The binder covers an arginine-rich stretch of strands and loops on an RNA 2',3'-cyclic phosphodiesterase from Eubacteriales.

Target sequence: MRLFIAVQLSSPVKDTLCQAIESLKKRSLQGNFTRRENLHLTLAFLGETARLAAAKRVLDELKLPPPFSLTISGLGRFRREGGDIWWAGAEPNDALSDLATQLMARLERTGFPVEKRPFKPHLTLGRQVVLQGRPEELPPVKMEVDRISLMKSERLAGTLTYTEVYAKVFLPSD

Starting binder: VIELDLDAEFEKLINALDKRYKEVQKRYAETKSEEDQKFLDLMDDFYNSGPGGSFPYAHLKKYQKQ

In silico complex, binder last:
């Protein structure tokens, strides 16, 4: 099965990102834009694996923060031949960065392959995008992060579908 | 703000994966092979995860031809 670990997005964040996607669509010759249902913030890409129980144990062993605020902000691209990948970023956030760092360390210790690279949050909006002119700015939008999710990816009736198969909920600090 | 966020080793991997994705996508249009579909689905997940970030990509290196 294909697995990844992610922060799922609030409806207001998805609404804002969908507006950005529509703006990109209008200004682009082509592109493959992310469906609203598939918008997410990836913490770890696990790929094809049979190790569901091991991935659940990684989440069970995390030292979880209390719920924290995250601001989705900034529009960026990753240049590719034949069309770019466009993404939304996030403002610097210590709770998110610490969680991602701990997650990578626990994945490595559990025998998942990891790359030691700086964490930089990306929310993919589209790929193979050939934009004409300049994009509109992304208005900043806030959400509460109160869980970390293990997601299953499968193609159902031709549609790439993401399902939460496990999660850890963050508990308030009092 | 537009920012390129890659080191040279990672960029080489992504360029090889992009090339292979295009090759397999073209082949899949004719063959409809299950193996090719699995690779395309894996890469769609990878691209949707934001490949400029800090992710475990080691299992993708086997698709790099160089």
């Amino acid at each position: 099965m294909r697995l990844f670990i992610a922060v799922q997005l609030s409806s207001p964040v998805k609404d804002t990102l969908c507006q950005a996607i529509e703006s990109l669509k209008k200004r682009s010759l082509q592109g493959n834009f992310t469906r609203r249902e598939n918008l997410h913030l990836t913490l770890a890409f696990l790929g094809e694996t049979a190790r569901l129980a091991a991935a659940k144990r990684v989440l069970d062993e995390l030292k979880l923060p209390p719920p924290f605020s995250l601001t989705i902000s900034g529009l960026g691209r990753f240049r590719r031949e034949g069309g770019d990948i466009w993404w939304a970023g996030a403002e610097p956030n210590d709770a998110l960065s610490d969680l991602a760092t701990q997650l990578m360390a626990r994945l490595e210790r559990t025998g998942f392959p990891v790359e030691k690279r700086p964490f930089k949050p990306h929310l993919t909006l589209g790929r193979q995008v050939v934009l004409q002119g300049r994009p509109e700015e992304l208005p900043p939008v806030k959400m509460e992060v109160d869980r970390i999710s293990l997601m299953k990816s499968e193609r159902l009736a031709g549609t790439l579908t993401y399902t939460e198969v496990y999660a850890k909920v963050f508990l308030p600090s009092d | 703000v537009i920012e390129l966020d890659l080191d040279a080793e990672f960029e080489k991997l992504i360029n090889a994966l992009d090339k292979r994705y295009k090759e397999v996508q073209k082949r899949y249009a004719e063959t409809k092979s299950e193996e090719d579909q699995k690779f395309l689905d894996l890469m769609d997940d990878f691209y949707n995860s934001g490949p400029g970030g800090s992710f475990p990509y080691a299992h993708l290196k086997k698709y790099q031809k160089q």

The binder's second helix and the following loop lie over target Phe45, Thr42 and Thr124, with acidic side chains reaching target Arg2, Arg127 and Arg155. Its N-terminal segment and first helix meet target Phe78 and Arg80. All structures and outcomes here are computed, and none has been checked by experiment. Mutations are always in the binder, and each mutant is compared with the parent, the best design so far.

## Mutant 1

Asp41→Met/Asn48→Arg/Gly53→Asp/Pro56→Met is predicted to be strongly deleterious. No reliable complex emerges. In the parent, binder Asp41 pairs with target Arg2 and Arg155, and binder Asn48 hydrogen-bonds to target Tyr162. Removing an acid and adding an arginine here plausibly works against the target's positive charge.

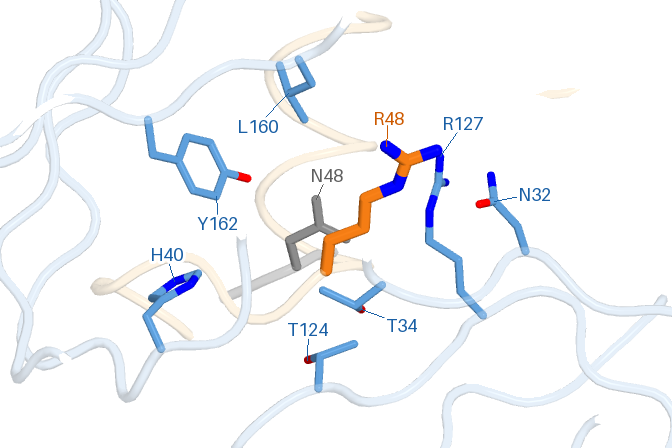
Asn48→Arg, overlaid on the parent's pose near target Thr124, Arg127 and Tyr162, with the old side chain gray, the new one orange and target residues blue. These views use one predicted model apiece and draw its polar contacts as dashes; some don't hold up in repeat predictions, and the text doesn't count them.

## Mutant 2

With Leu6→Gly/Ile14→Ala/Pro56→Arg, predicted binding is essentially unchanged, and the parent stays. The smaller residues at 6 and 14 give up packing on target Phe78, while Arg56 trades target Phe45 for Glu115. A new salt bridge from binder Glu11 to target Arg80 may compensate.

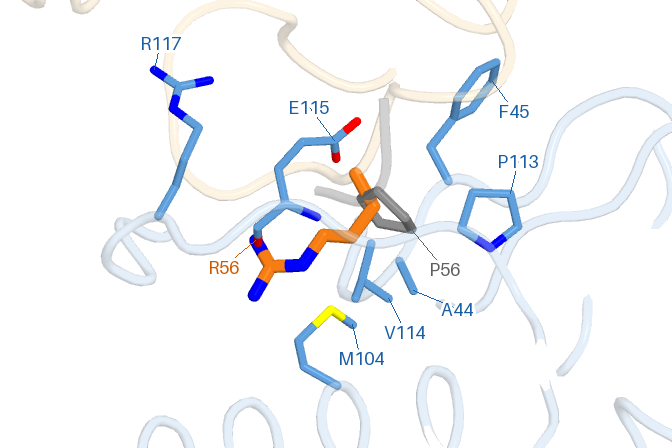
Pro56→Arg beside target Phe45, Met104, Val114 and Glu115.

## Mutant 3

Leu42→Val/Ser49→His/Tyr57→Leu/Ala58→Val is predicted to be neutral and is not kept. Binder His49 keeps serine's hydrogen bond to target Thr42 and also reaches Phe4, His40 and Phe45. The shorter binder Val42 loses steady contact with the target, so gains and losses may cancel.

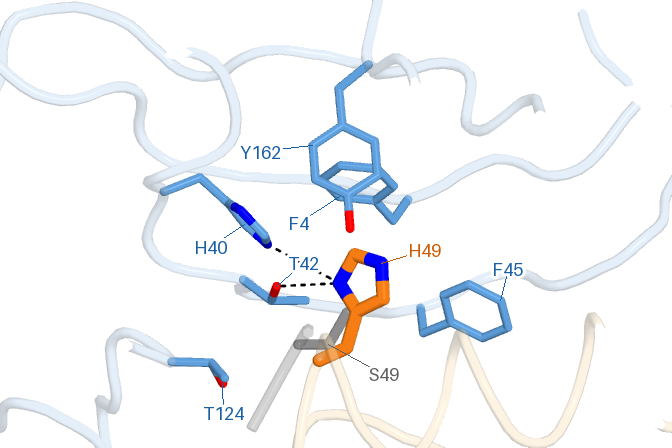
Ser49→His among target Phe4, His40, Thr42 and Phe45.

## Mutant 4

With Asn48→Gln/Ser49→Asn/Ser54→Ala, the modelled interaction gets stronger, and this becomes the parent. The longer Gln48 hydrogen-bonds to target Thr34 and packs against Tyr162. Binder Asn49 bonds to target His40 as well as Thr42. Binder Ala54 leaves target Pro118 and Phe119 to form a backbone hydrogen bond with Phe45. Amides seem to suit this polar patch, though the three mutations share the credit.

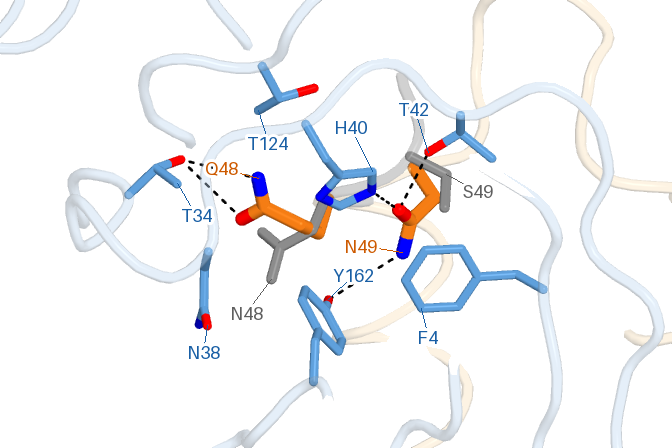
Asn48→Gln/Ser49→Asn with target Thr34, His40, Thr42 and Tyr162.

## Mutant 5

Ile2→Lys/Leu4→Met/Ile14→Val/Gly53→Pro improves predicted binding and is carried forward as the new parent. Binder Met4 adds a backbone hydrogen bond to target Arg77 and packs on Phe78 and Lys120 as well as Trp87. Binder Pro53 rests against the target loop from Arg117 to Lys120, which glycine only grazed. Positions 2 and 14 keep their contacts, so the gain more likely comes from 4 or 53.

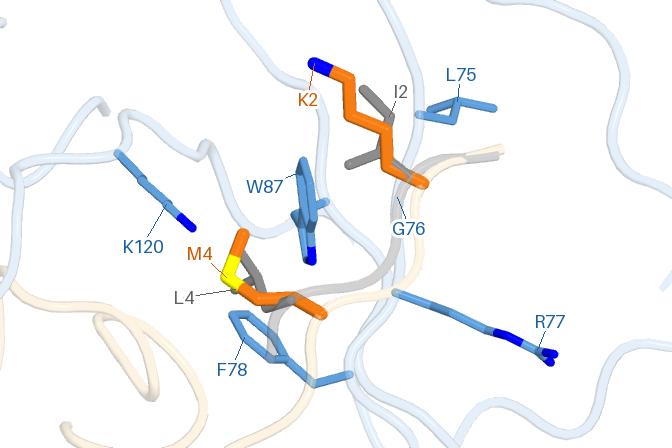
Leu4→Met/Ile2→Lys along target Leu75, Arg77, Phe78 and Trp87.

## Mutant 6

Lys2→Asp/Val14→Glu/Asp44→Gln/Tyr57→Lys is expected to hurt badly. Positions 2, 14 and 57 gain salt bridges to target Lys120, Arg80 and Glu115, respectively. However, the uncharged Gln44 loses those to target Arg127 and Arg155, and binder Met4 loses its backbone bond to target Arg77. New charge pairs apparently cannot replace these contacts.

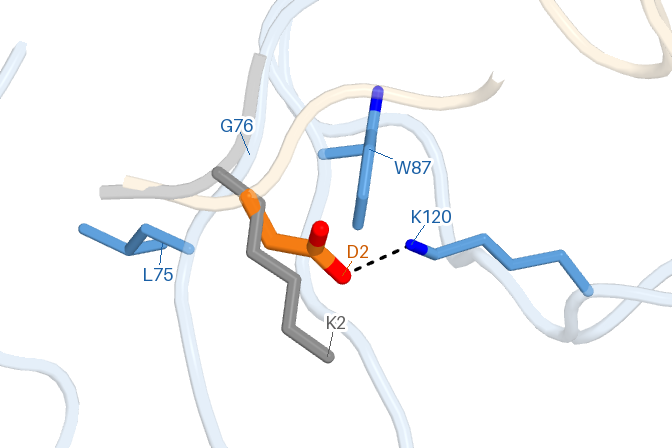
Lys2→Asp near target Trp87 and Lys120.

## Mutant 7

Lys2→Tyr/Gln37→Asn/Asp45→Asn/Pro53→Glu is far less likely to bind, by the model. Binder Asn45 still bonds to target Ser153 but loses the Arg2 salt bridge and the Tyr162 hydrogen bond. Binder Glu53 exchanges proline's broad loop packing for hydrogen bonds to target Arg117 and His122. Either loss could matter.

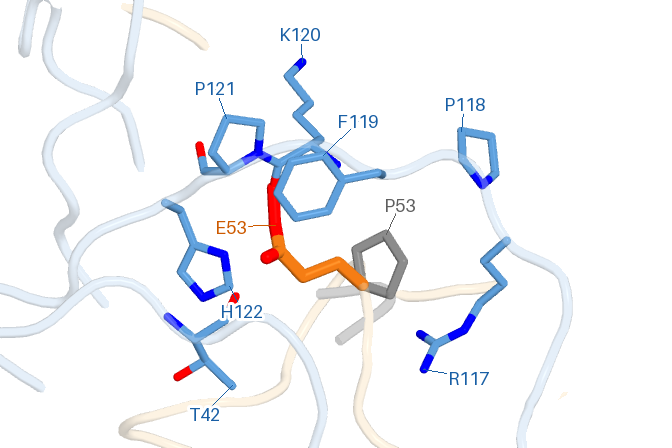
Pro53→Glu by target Arg117, Phe119 and His122.

## Mutant 8

Ala16→Lys/Gln37→Leu/Leu42→Ile/Pro53→Gly leaves predicted binding about the same, so the parent is retained. Positions 16 and 37 have little or no target contact, and Ile42 touches target Phe45 as leucine did. Gly53 loses most of proline's packing, but nearby binder residues form different backbone hydrogen bonds. Proline therefore seems dispensable here.

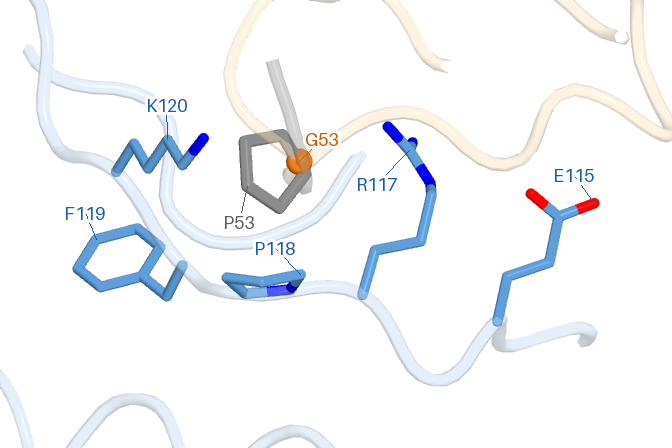
Pro53→Gly next to target Arg117 and Pro118.

## Mutant 9

The modelled interaction gets much weaker with Glu3→Ala/Asp44→Tyr/Pro53→Tyr. Binder Ala3 loses the salt bridges to target Arg77 and Arg79, and binder Tyr44 loses those to target Arg127 and Arg155. Tyr53 still packs on the target loop, making the missing acids the likelier cause.

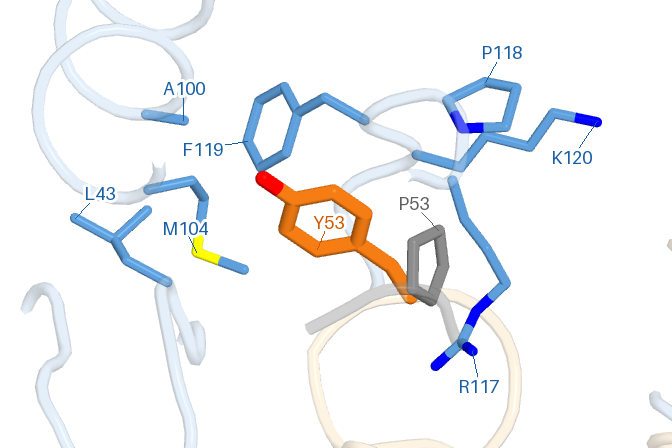
Pro53→Tyr against target Leu43, Arg117, Pro118 and Phe119.

## Mutant 10

Val1→Pro/Glu11→Gln/Asp18→Asn/Tyr47→Leu sharply reduces predicted binding. Binder Pro1 keeps target Trp86 but loses Pro135, while binder Leu47 still packs on target Arg127 and adds Ile85. The Asp18 salt bridge to target Arg80 disappears, as does the hydrogen bond from binder Asn15. Neutralizing two acids near that arginine may be the main cost.

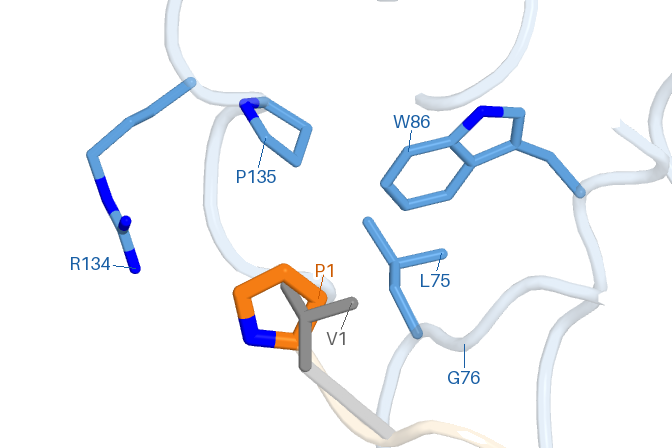
Val1→Pro near target Trp86 and Pro135.

## Mutant 11

For Asp45→Tyr/Tyr47→Leu/Gly50→Arg, the predicted effect is severely deleterious. The binder cannot be placed with confidence. Tyrosine removes the charge that paired with target Arg2, and arginine adds bulk and positive charge where binder Gly50 bonded to target His122 through its backbone. Both plausibly disrupt the fit.

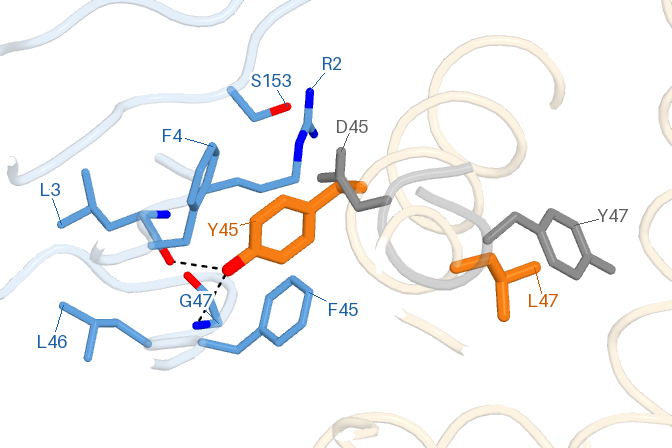
Asp45→Tyr/Tyr47→Leu, with target Arg2, Phe4, Phe45 and Ser153.

## Mutant 12

Lys2→Ile/Asp18→Glu/Gln37→Lys/Asn49→His makes no clear difference to predicted binding and is set aside. Binder Ile2 preserves the backbone pairing with target Leu75 and Arg77, and Glu18 preserves the salt bridge to target Arg80. His49 retains the bonds to target His40 and Thr42, losing Tyr162 but adding aromatic packing. The main functions appear to survive these swaps.

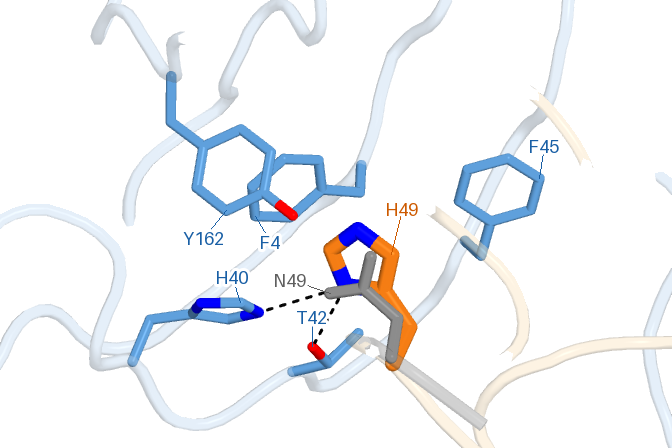
Asn49→His amid target Phe4, His40, Thr42 and Phe45.

## Mutant 13

Glu3→Lys/Asp45→Asn/Pro51→Leu/Ala58→Phe is expected to hurt greatly. Its placement is too uncertain to read contacts from. The mutations reverse a charge facing target Arg77 and Arg79, remove one facing Arg2, and replace a proline that sat on Phe78. Poorer charge matching is a reasonable explanation.

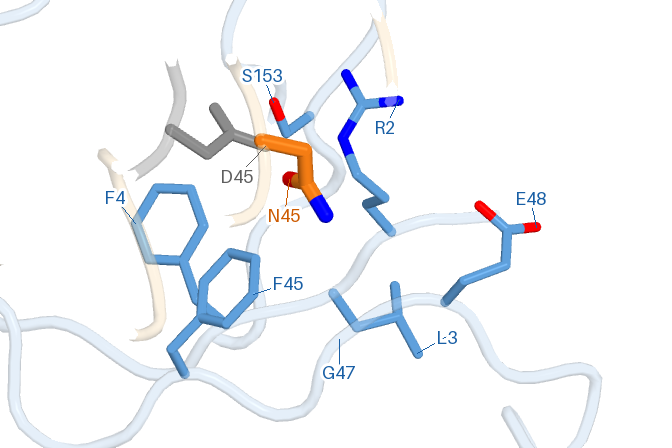
Asp45→Asn, superimposed on the parent's pose near target Arg2, Phe45 and Ser153.

## Mutant 14

Predicted binding falls steeply with Met4→Ile/Tyr21→Leu/Gly50→Leu/Phe55→Trp. Ile4 keeps methionine's contacts, and Leu21 loses only a slight touch on target Arg127. Leu50 and Trp55 add packing on target Ile85 and Arg117, respectively, while binder Pro53 loses the latter. The contacts do not explain so large a drop, though extra bulk may strain the binder loop.

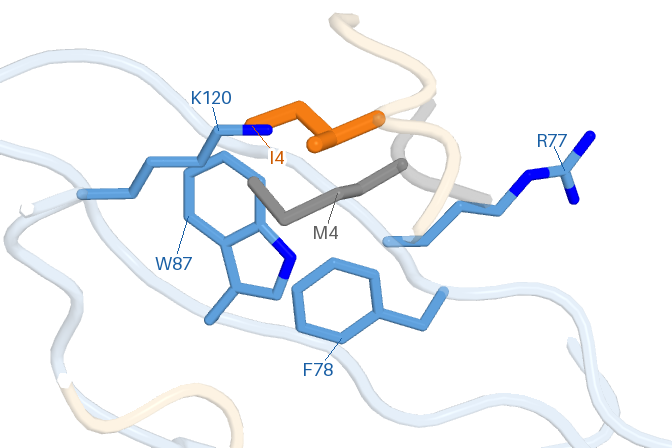
Met4→Ile with target Arg77, Phe78, Trp87 and Lys120.

## Mutant 15

Lys22→Pro/Lys38→Ala/Leu40→Ile is neutral in the prediction, and the parent stands. None of the replaced residues holds a steady target contact, and Ile40 only brushes target Arg155. That probably explains the tolerance, although proline generally destabilizes helices.

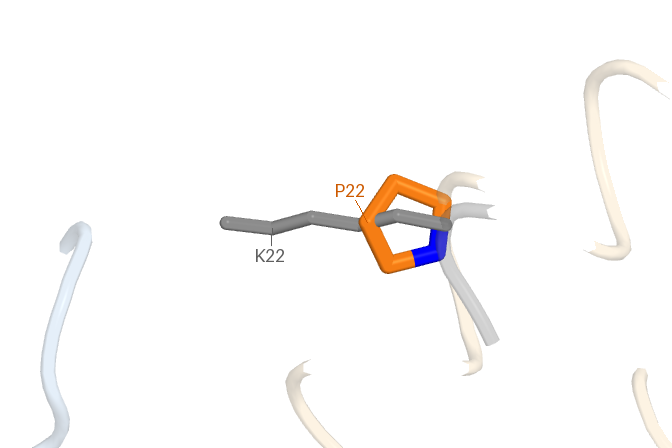
Lys22→Pro, with no target residue near enough to show.

## Mutant 16

Asp18→Glu/Glu23→Lys/Leu42→Ile/Ala58→Val is predicted to be beneficial and becomes the parent. The longer Glu18 packs along target Arg80 while keeping the salt bridge, and binder Glu11 pairs with that arginine too. Val58 packs on target Pro113, which alanine scarcely reached. Ile42 stays on target Phe45, and Lys23 has no steady contact. The mutations at 18, 42 and 58 each appeared in neutral mutants, so the gain may depend on the combination.

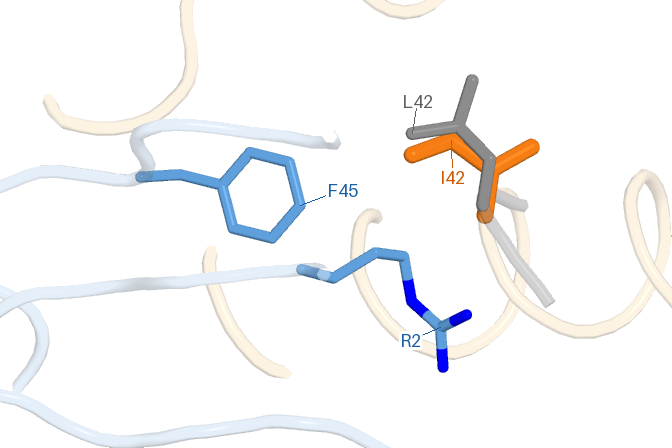
Leu42→Ile beside target Arg2 and Phe45.

## Mutant 17

By the model, Glu3→Trp/Met4→Asn/Gly52→Ile/Phe55→Trp is much less likely to bind. The binder's first strand shifts: Trp3 lies on target Lys120 and His122 instead of pairing with Arg77 and Arg79, and Asn4 leaves target Phe78 and Trp87. Binder Trp55 also loses target Phe45. New packing by Ile52 on target Phe78 and Ile85 apparently cannot make up for this.

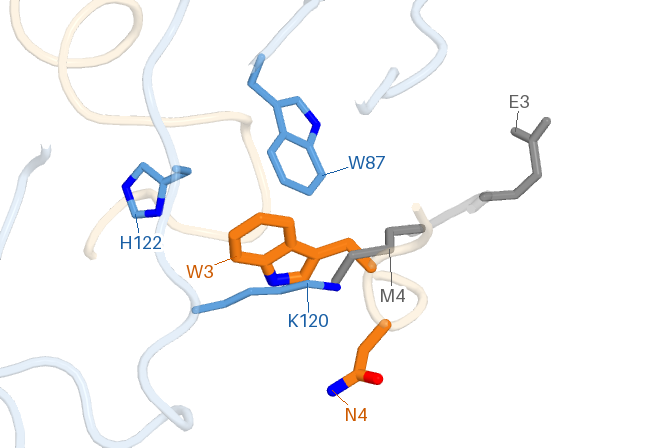
Glu3→Trp/Met4→Asn near target Trp87, Lys120 and His122, with the parent overlaid on the new pose.

## Mutant 18

Lys2→Ile/Leu6→Glu/Gln48→Thr/Pro56→Ile makes the modelled interaction far weaker. The short Thr48 loses glutamine's hydrogen bonds to target Thr34 and Arg127, and Ile56 loses proline's packing on target Phe45 and Pro113 to Glu115. Binder Glu6 gains a salt bridge to target Arg80, but Glu11 loses its own. Ile2 was tolerated earlier, so 48 and 56 are likelier causes.

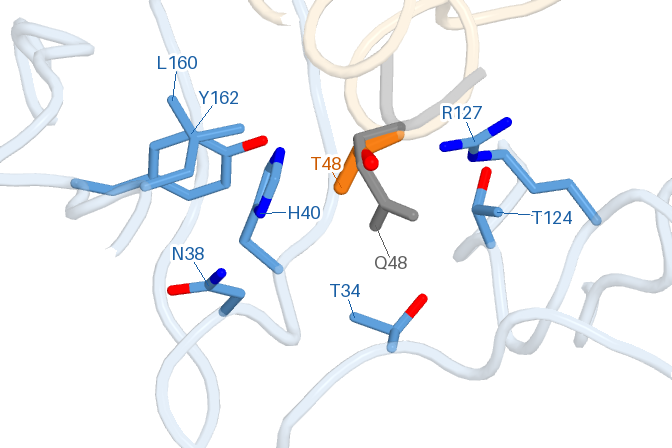
Gln48→Thr near target Thr34, Arg127 and Tyr162.

## What the target wants

The best design is mutant 16, which also carries the mutations of mutants 4 and 5. Its predicted binding is far better than the starting binder's, and its interface is modelled with confidence.

Final binder: VKEMDLDAEFEKLVNALEKRYKKVQKRYAETKSEEDQKFLDIMDDFYQNGPGPAFPYVHLKKYQKQ

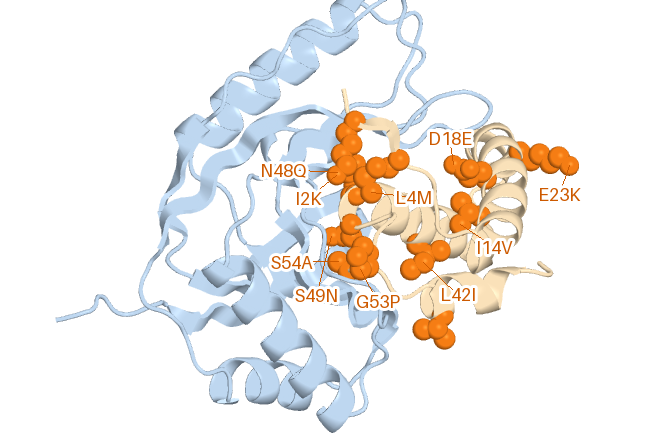
The final complex, with the target pale blue, the binder pale orange and side chains changed from the start as orange spheres.

The predictions favor acids facing the target's arginines: binder Glu3 for Arg77 and Arg79, Glu11 and Glu18 for Arg80, and Asp41, Asp44 and Asp45 for Arg2, Arg127 and Arg155. Every mutant that removed one of these charges fared much worse in the model, although always alongside other mutations.

They also favor Gln at binder position 48 and Asn or His at 49, bonding to target Thr34, His40 and Thr42. The binder's first strand should pair with target Leu75 and Arg77, with a hydrophobic residue such as Met4 on target Phe78 and Trp87. Binder Ile42, Phe55 and Pro56 cover target Phe45, and Val58 meets target Pro113.

The predictions argue against bulk in the binder loop, where Gly50, Gly52 and Pro or Gly at 53 are preferred, and against Trp at 55 or Leu at 47. Extra salt bridges or packing are not expected to help when they come at the cost of the established contacts.